The target is an SRPBCC family protein from Actinomycetota, possibly a single domain of it: MSTDDLEVHVDVAAPREAVWALLGDPTRMGELSPECRRVTWVGDVRAPQVGARFRGVNRRGVSVWATLSRLVEYVPGERIAWESRFAGLPVSRWTYVLADAPDGGTRVVEQWHDERHWFVRLVSPAARFTLDAREHNRRGMEVTLQRVRERAEAAAR

The starting design is an 80-residue minibinder: SLERTTERLARFILSLMRENNGGEEPEEYQAIVAASLANAIFSSEEFVEAKLATLEAGEMDDDMREFADILREYLREKRA

Modelled complex:
Amino acid sequence: MSTDDLEVHVDVAAPREAVWALLGDPTRMGELSPECRRVTWVGDVRAPQVGARFRGVNRRGVSVWATLSRLVEYVPGERIAWESRFAGLPVSRWTYVLADAPDGGTRVVEQWHDERHWFVRLVSPAARFTLDAREHNRRGMEVTLQRVRERAEAAAR
Amino acid sequence: SLERTTERLARFILSLMRENNGGEEPEEYQAIVAASLANAIFSSEEFVEAKLATLEAGEMDDDMREFADILREYLREKRA
């Protein structure tokens, strides 16, 4: 367990199906993440399943970089997780967990587990432009969850 | 030469990729990425100085020492 690990949550006034339509399909992360611009499947598997790979193109200011991710958990309506690499080097695991919210909607928990190789930590685009990378990452995670909430609630109306 | 040092960095990066990659990325892609990263790292002398200082401030394993050596070589050649 890394001390840089992050977790945020949001309660969404929408059923799990509306939330899962967004989070259960990694190719929709370009609509949700503040930095992710586009996600495309890689290889022959072009649908969510454990082992499926996808490439993300990301941007922060003038820096653009690509990651390759592999799904490591996929339980429809409940849980999705993937591990991301930059230049073949480990970066992180992302996890989204859906649960029933106390008010009858859906609670979404977003977790970022730091798996960064020392080289990535040292030379990554994030390291070039951000003095407090952990706080910047946390705020980006909060933006993602607010966008999930907005889109899922709109779809459920 | 700066060219040889950049090639040395690209080879170093490629070796890190191979040690950490599960074999899923095409070899051609890995080579292109390693070369691109090497050029990006060496696009700023100030960046190289900052990262060398960061490495030297902590404990270094063999790979970190190799990277530090490559950065020192770049600075010597850039300033020659």

The site combines a helical patch on the target (W118, F119, L122, V123, R128) with strands and a loop carrying F86, A87 and L89, near R53, R55, L68 and R70. The binder's four helices supply mostly hydrophobic contacts, while its loop residues E24 and E25 form salt bridges with target R70 and R55, respectively. All structures and binding outcomes here are computed, not measured. Each swap changes a binder residue in the running best, initially the starting design.

## Step 1: L16N

With L16N in place, the binder is predicted to bind about as well as the starting design. In helix 1, leucine rests against target H117 and F119, whereas the polar asparagine only grazes H117 and L89. New contacts elsewhere, including binder M17 with target L89, may compensate. The swap is not kept.

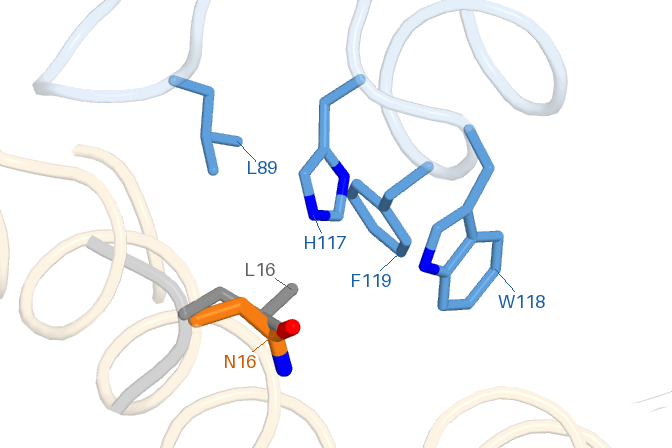
L16N near target L89, H117, W118 and F119, with the old side chain gray, the new one orange and target residues blue. Throughout, dashed lines are the polar contacts of just the one model drawn; a bond that most other predictions lack is treated as absent in the text.

## Step 2: L37I

If the binder takes on L37I, its predicted engagement with the target is preserved. This helix 2 position touches target F86 with either isomer, suggesting that the ring accepts either branching pattern. Leucine stays.

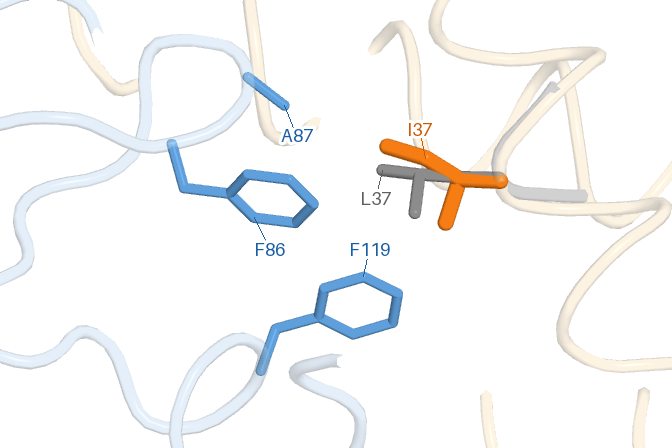
L37I with target F86, A87 and F119.

## Step 3: F47H

The F47H variant's modelled binding is on par with that of the running best. Phenylalanine in helix 3 lies against target V123 and R128, while histidine makes no lasting contact. Binder K51 reaches V123 instead, perhaps filling in, though it loses its hydrogen bond to the target's L122 backbone. F47 stays.

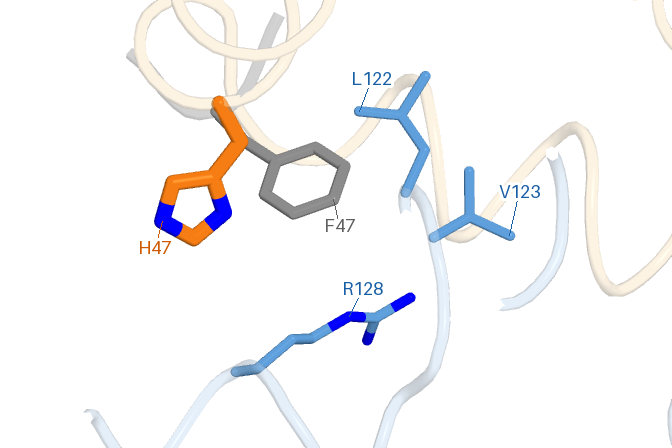
F47H with target L122, V123 and R128.

## Step 4: E25F

The E25F variant is expected to associate as readily as the running best. The loop glutamate pairs with target R55 and touches L68. Phenylalanine gives up the salt bridge but lies against L68 and G88, plausibly trading charge pairing for nonpolar contact. The starting design remains the running best.

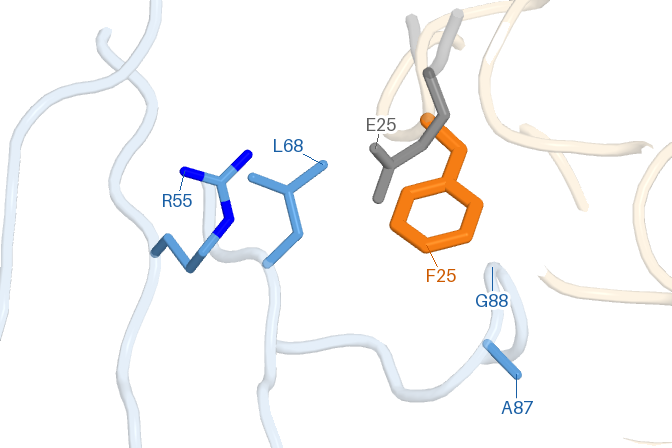
E25F with target R55, L68, A87 and G88.

## Step 5: K51R

In a word, the prediction for K51R is better. Both lysine and arginine, in helix 3, lean on target L122 and hydrogen-bond to its backbone, so the local contacts do not explain the gain. Farther away, binder M17 gains target L89, and binder E25 and Y29 gain A87, while L37 loses F86. The binder may be seated a little differently. This becomes the running best.

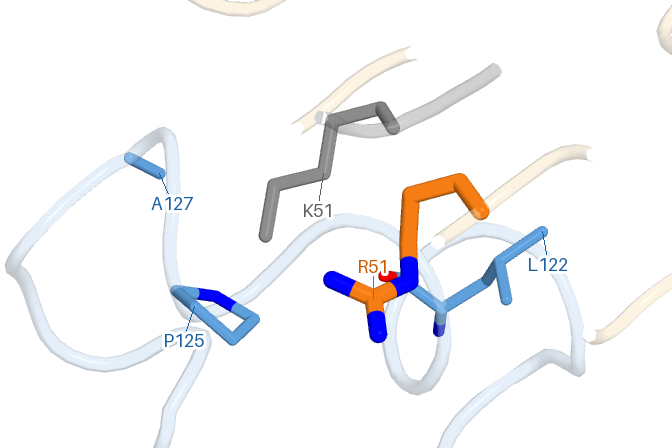
K51R with target L122, P125 and A127.

## Step 6: E25W

With E25W in place, the binder is predicted to bind worse. Tryptophan touches target L68 and R85 but gives up the R55 salt bridge and the A87 contact. Binder E24 also loses a salt bridge to target R53, and M17 and Y29 lose L89 and A87, respectively. Since phenylalanine was tolerated, albeit before K51R, the bulkier ring may be unsettling its neighbours. E25 stays.

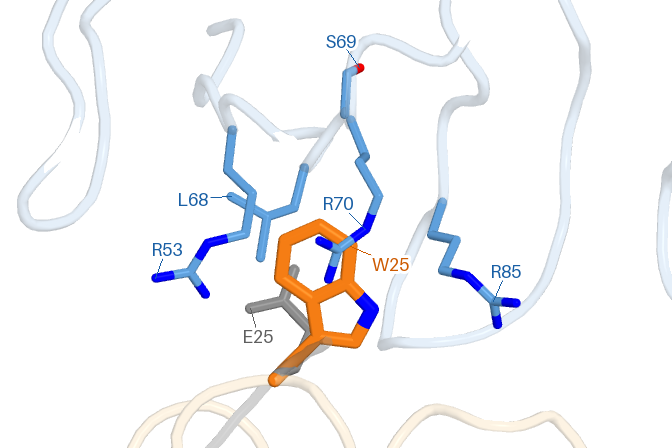
E25W with target R53, L68, R70 and R85, the old binder overlaid on the new pose.

## Step 7: L16A

If the binder takes on L16A, its predicted engagement is severely impaired. Alanine loses leucine's contacts with target H117 and F119 and only brushes L89. Binder M17 also loses L89, and E25 and Y29 lose A87. Asparagine, closer to leucine in size, was tolerated in the starting design, so side-chain volume may matter more here than hydrophobicity. L16 stays.

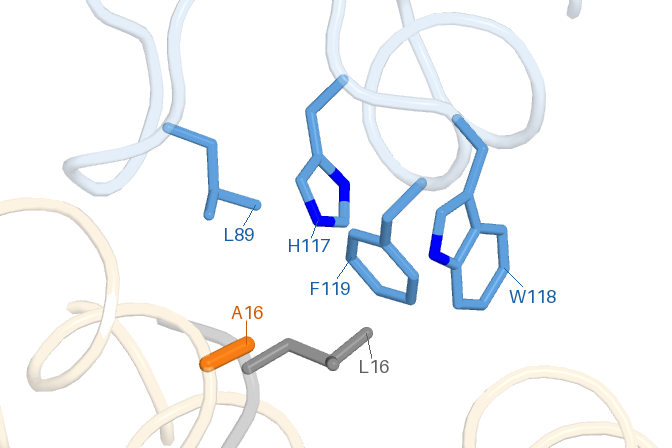
L16A with target L89, H117, W118 and F119.

## Step 8: E25D

The E25D variant's computed binding is weaker than that of the running best. Aspartate keeps the charge but is one methylene shorter. It loses target R55 and A87 and scarcely reaches R53 and L68, while binder E24, M17 and Y29 lose the same contacts as with tryptophan. Taken together, the variants suggest that reach and fit count for more than charge alone. The swap is dropped.

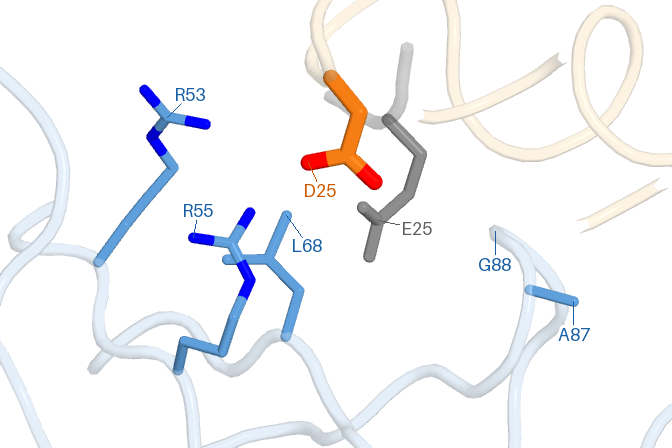
E25D with target R53, R55, L68, A87 and G88.

## Step 9: M17F

The M17F variant is expected to associate more readily than the running best. Methionine in helix 1 touches target A87 and L89. Phenylalanine keeps both and adds F86, which binder L37 also regains. A broad, rigid ring plausibly fills this hydrophobic patch better, outweighing losses elsewhere, such as binder F12's contact with target F119. The running best now carries K51R and M17F.

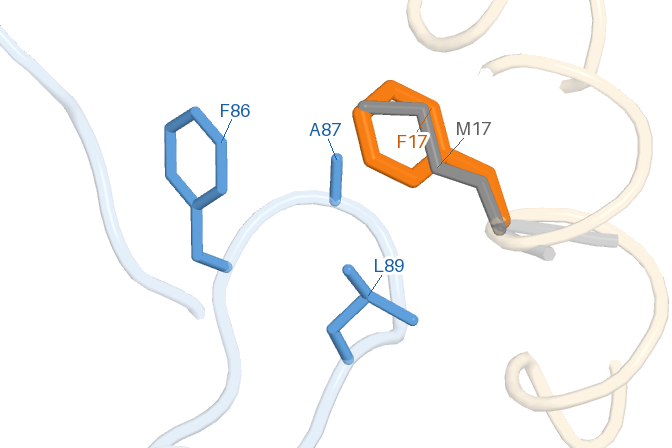
M17F with target F86, A87 and L89.

## Step 10: L55P

The prediction for L55P comes out neutral. Leucine in helix 3 touches target L122, whereas proline has no steady partner. Binder T54 also loses L122 and F47 loses R128, while L16 gains W118. Proline often disrupts helices, so the tolerance may reflect a peripheral position late in this one. Leucine stays.

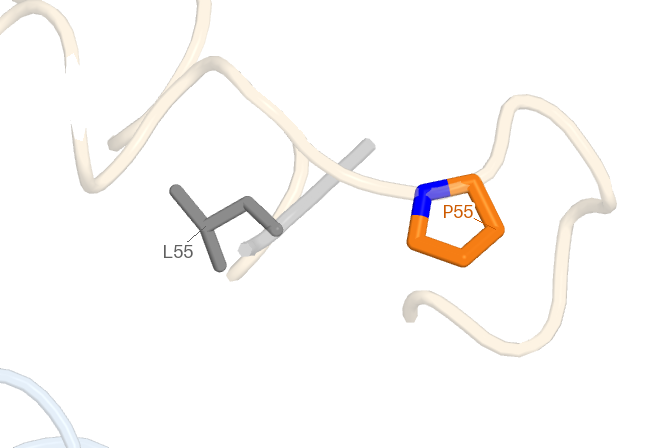
L55P, with the old binder overlaid on the new pose and no target residue close enough to draw.

## Step 11: F17N

With F17N in place, the binder is predicted to bind worse. Asparagine hydrogen-bonds to the target's A87 backbone and touches G88, but gives up the ring's packing against F86, A87 and L89. Binder Q30 loses its own hydrogen bond to that backbone, and V33 shifts from F86 to A87. The new polar contact apparently cannot replace the hydrophobic cover, so F17 stays.

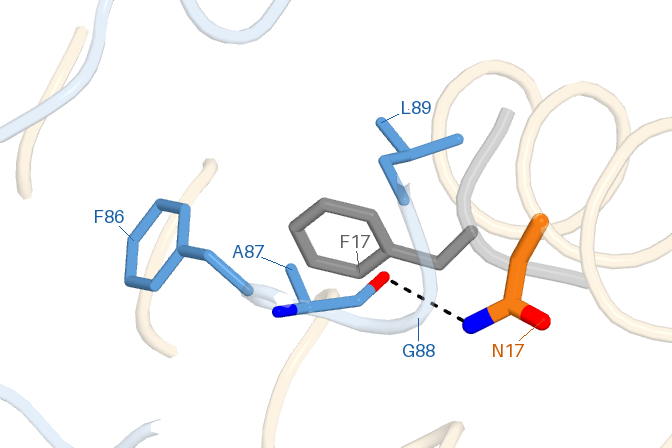
F17N with target F86, A87, G88 and L89.

## Step 12: R51I

If the binder takes on R51I, its modelled engagement is preserved. Isoleucine cannot make arginine's hydrogen bond to the target's L122 backbone, but it still nestles against that residue, and binder L16 gains target W118. The hydrogen bond therefore looks dispensable in this design. The running best keeps R51.

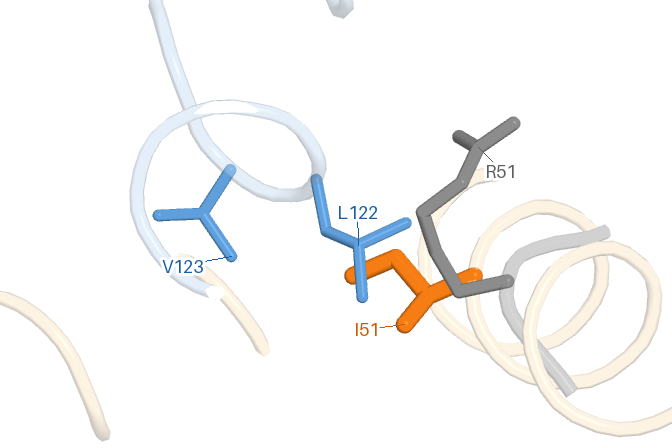
R51I with target L122 and V123.

## Step 13: Y29F

The Y29F variant's predicted binding matches that of the running best. Tyrosine in helix 2 hydrogen-bonded to target R55 in the starting design, but now simply rests against A87. Without the hydroxyl, the ring only skims R55 and A66, suggesting that the A87 contact contributes little here. Y29 stays.

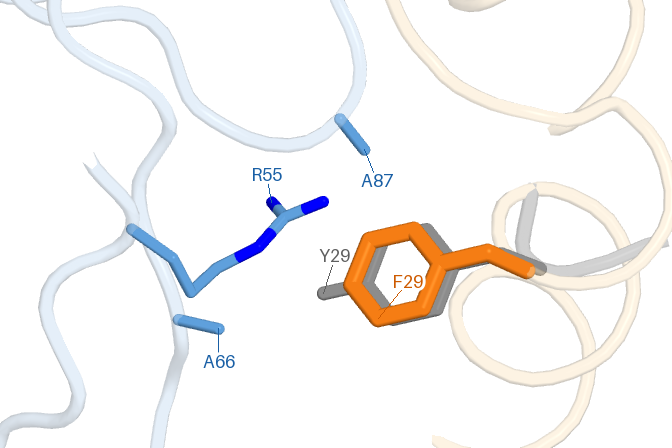
Y29F with target R55, A66 and A87.

## Step 14: F12Y

The F12Y variant is expected to associate about as readily as the running best. Phenylalanine in helix 1 sits against target W118, while the more polar tyrosine makes only glancing contact with W118 and F119. Close packing from this position seems optional. The swap is not kept.

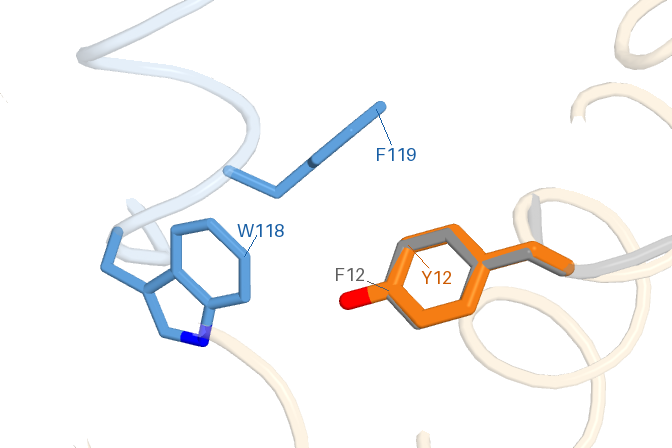
F12Y with target W118 and F119.

## Step 15: F47H

Tried again, now alongside K51R and M17F, F47H is neutral in the prediction. Histidine once more loses phenylalanine's contacts with target V123 and R128, and binder R51 picks up V123 as lysine did. The repeat supports the idea that position 51 can cover for the ring. F47 stays.

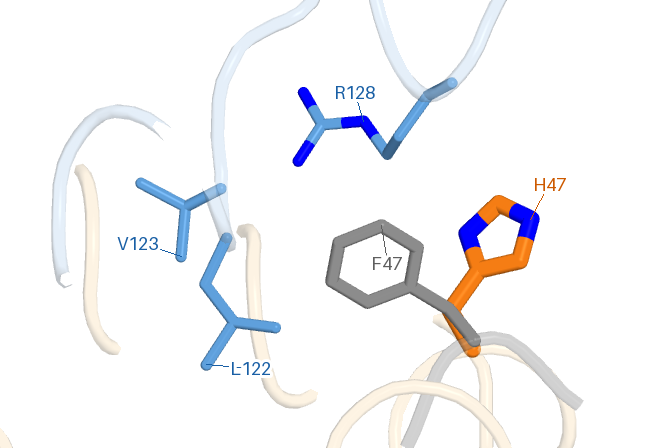
F47H with target L122, V123 and R128.

## Step 16: R51M

With R51M in place, the binder is predicted to bind about the same. Like isoleucine, methionine keeps contact with target L122 without arginine's backbone hydrogen bond. Binder L16 gains target W118, while I41 loses V123. Neither charge nor hydrogen bonding seems required here, and the running best is unchanged.

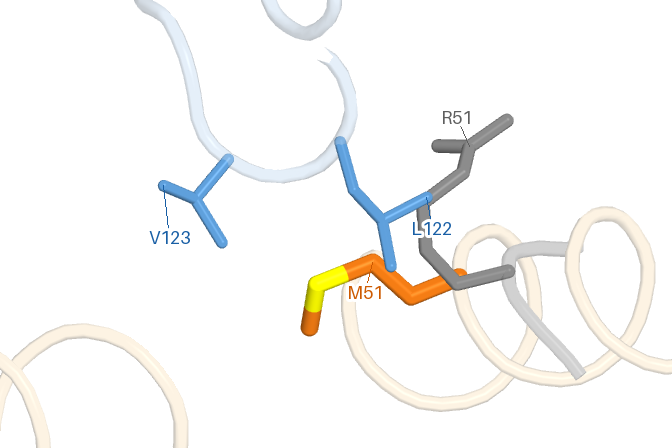
R51M with target L122 and V123.

## The final design

The best design overall carries K51R and M17F. It is predicted to bind better than the start, with a confidently modelled interface: SLERTTERLARFILSLFRENNGGEEPEEYQAIVAASLANAIFSSEEFVEARLATLEAGEMDDDMREFADILREYLREKRA

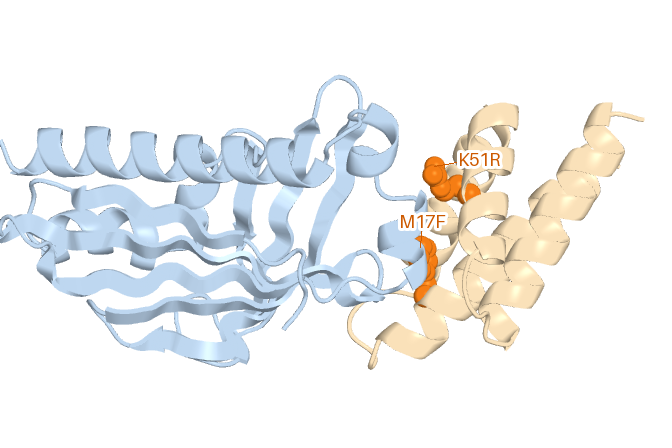
The final complex, with the target pale blue, the binder pale orange and the changed side chains, M17F and K51R, as orange spheres.

## What this target wants

The predictions favor hydrophobic cover over target F86, A87 and L89. Binder position 17 supplies it best with phenylalanine, ahead of methionine and asparagine, and position 37 accepts leucine or isoleucine against F86. Next to target H117 and F119, position 16 appears to need roughly leucine's bulk, and alanine there brings a large predicted loss.

At binder position 25, glutamate reaches target R55 and L68. Phenylalanine is tolerated in the starting design, but the shorter aspartate and bulkier tryptophan are best avoided. Position 51 favors a side chain that lies against target L122: arginine is predicted to outperform lysine, and isoleucine and methionine match arginine once F17 is present.

Binder positions 12, 29, 47 and 55 tolerate the swaps tried, each taken singly. Other interface residues go untested, including F67, which spans target W118, F119, L122 and V123, so their importance is unknown. Overall, the predictions favor keeping positions 16, 17 and 25 well filled over relying on charge or an added hydrogen bond alone.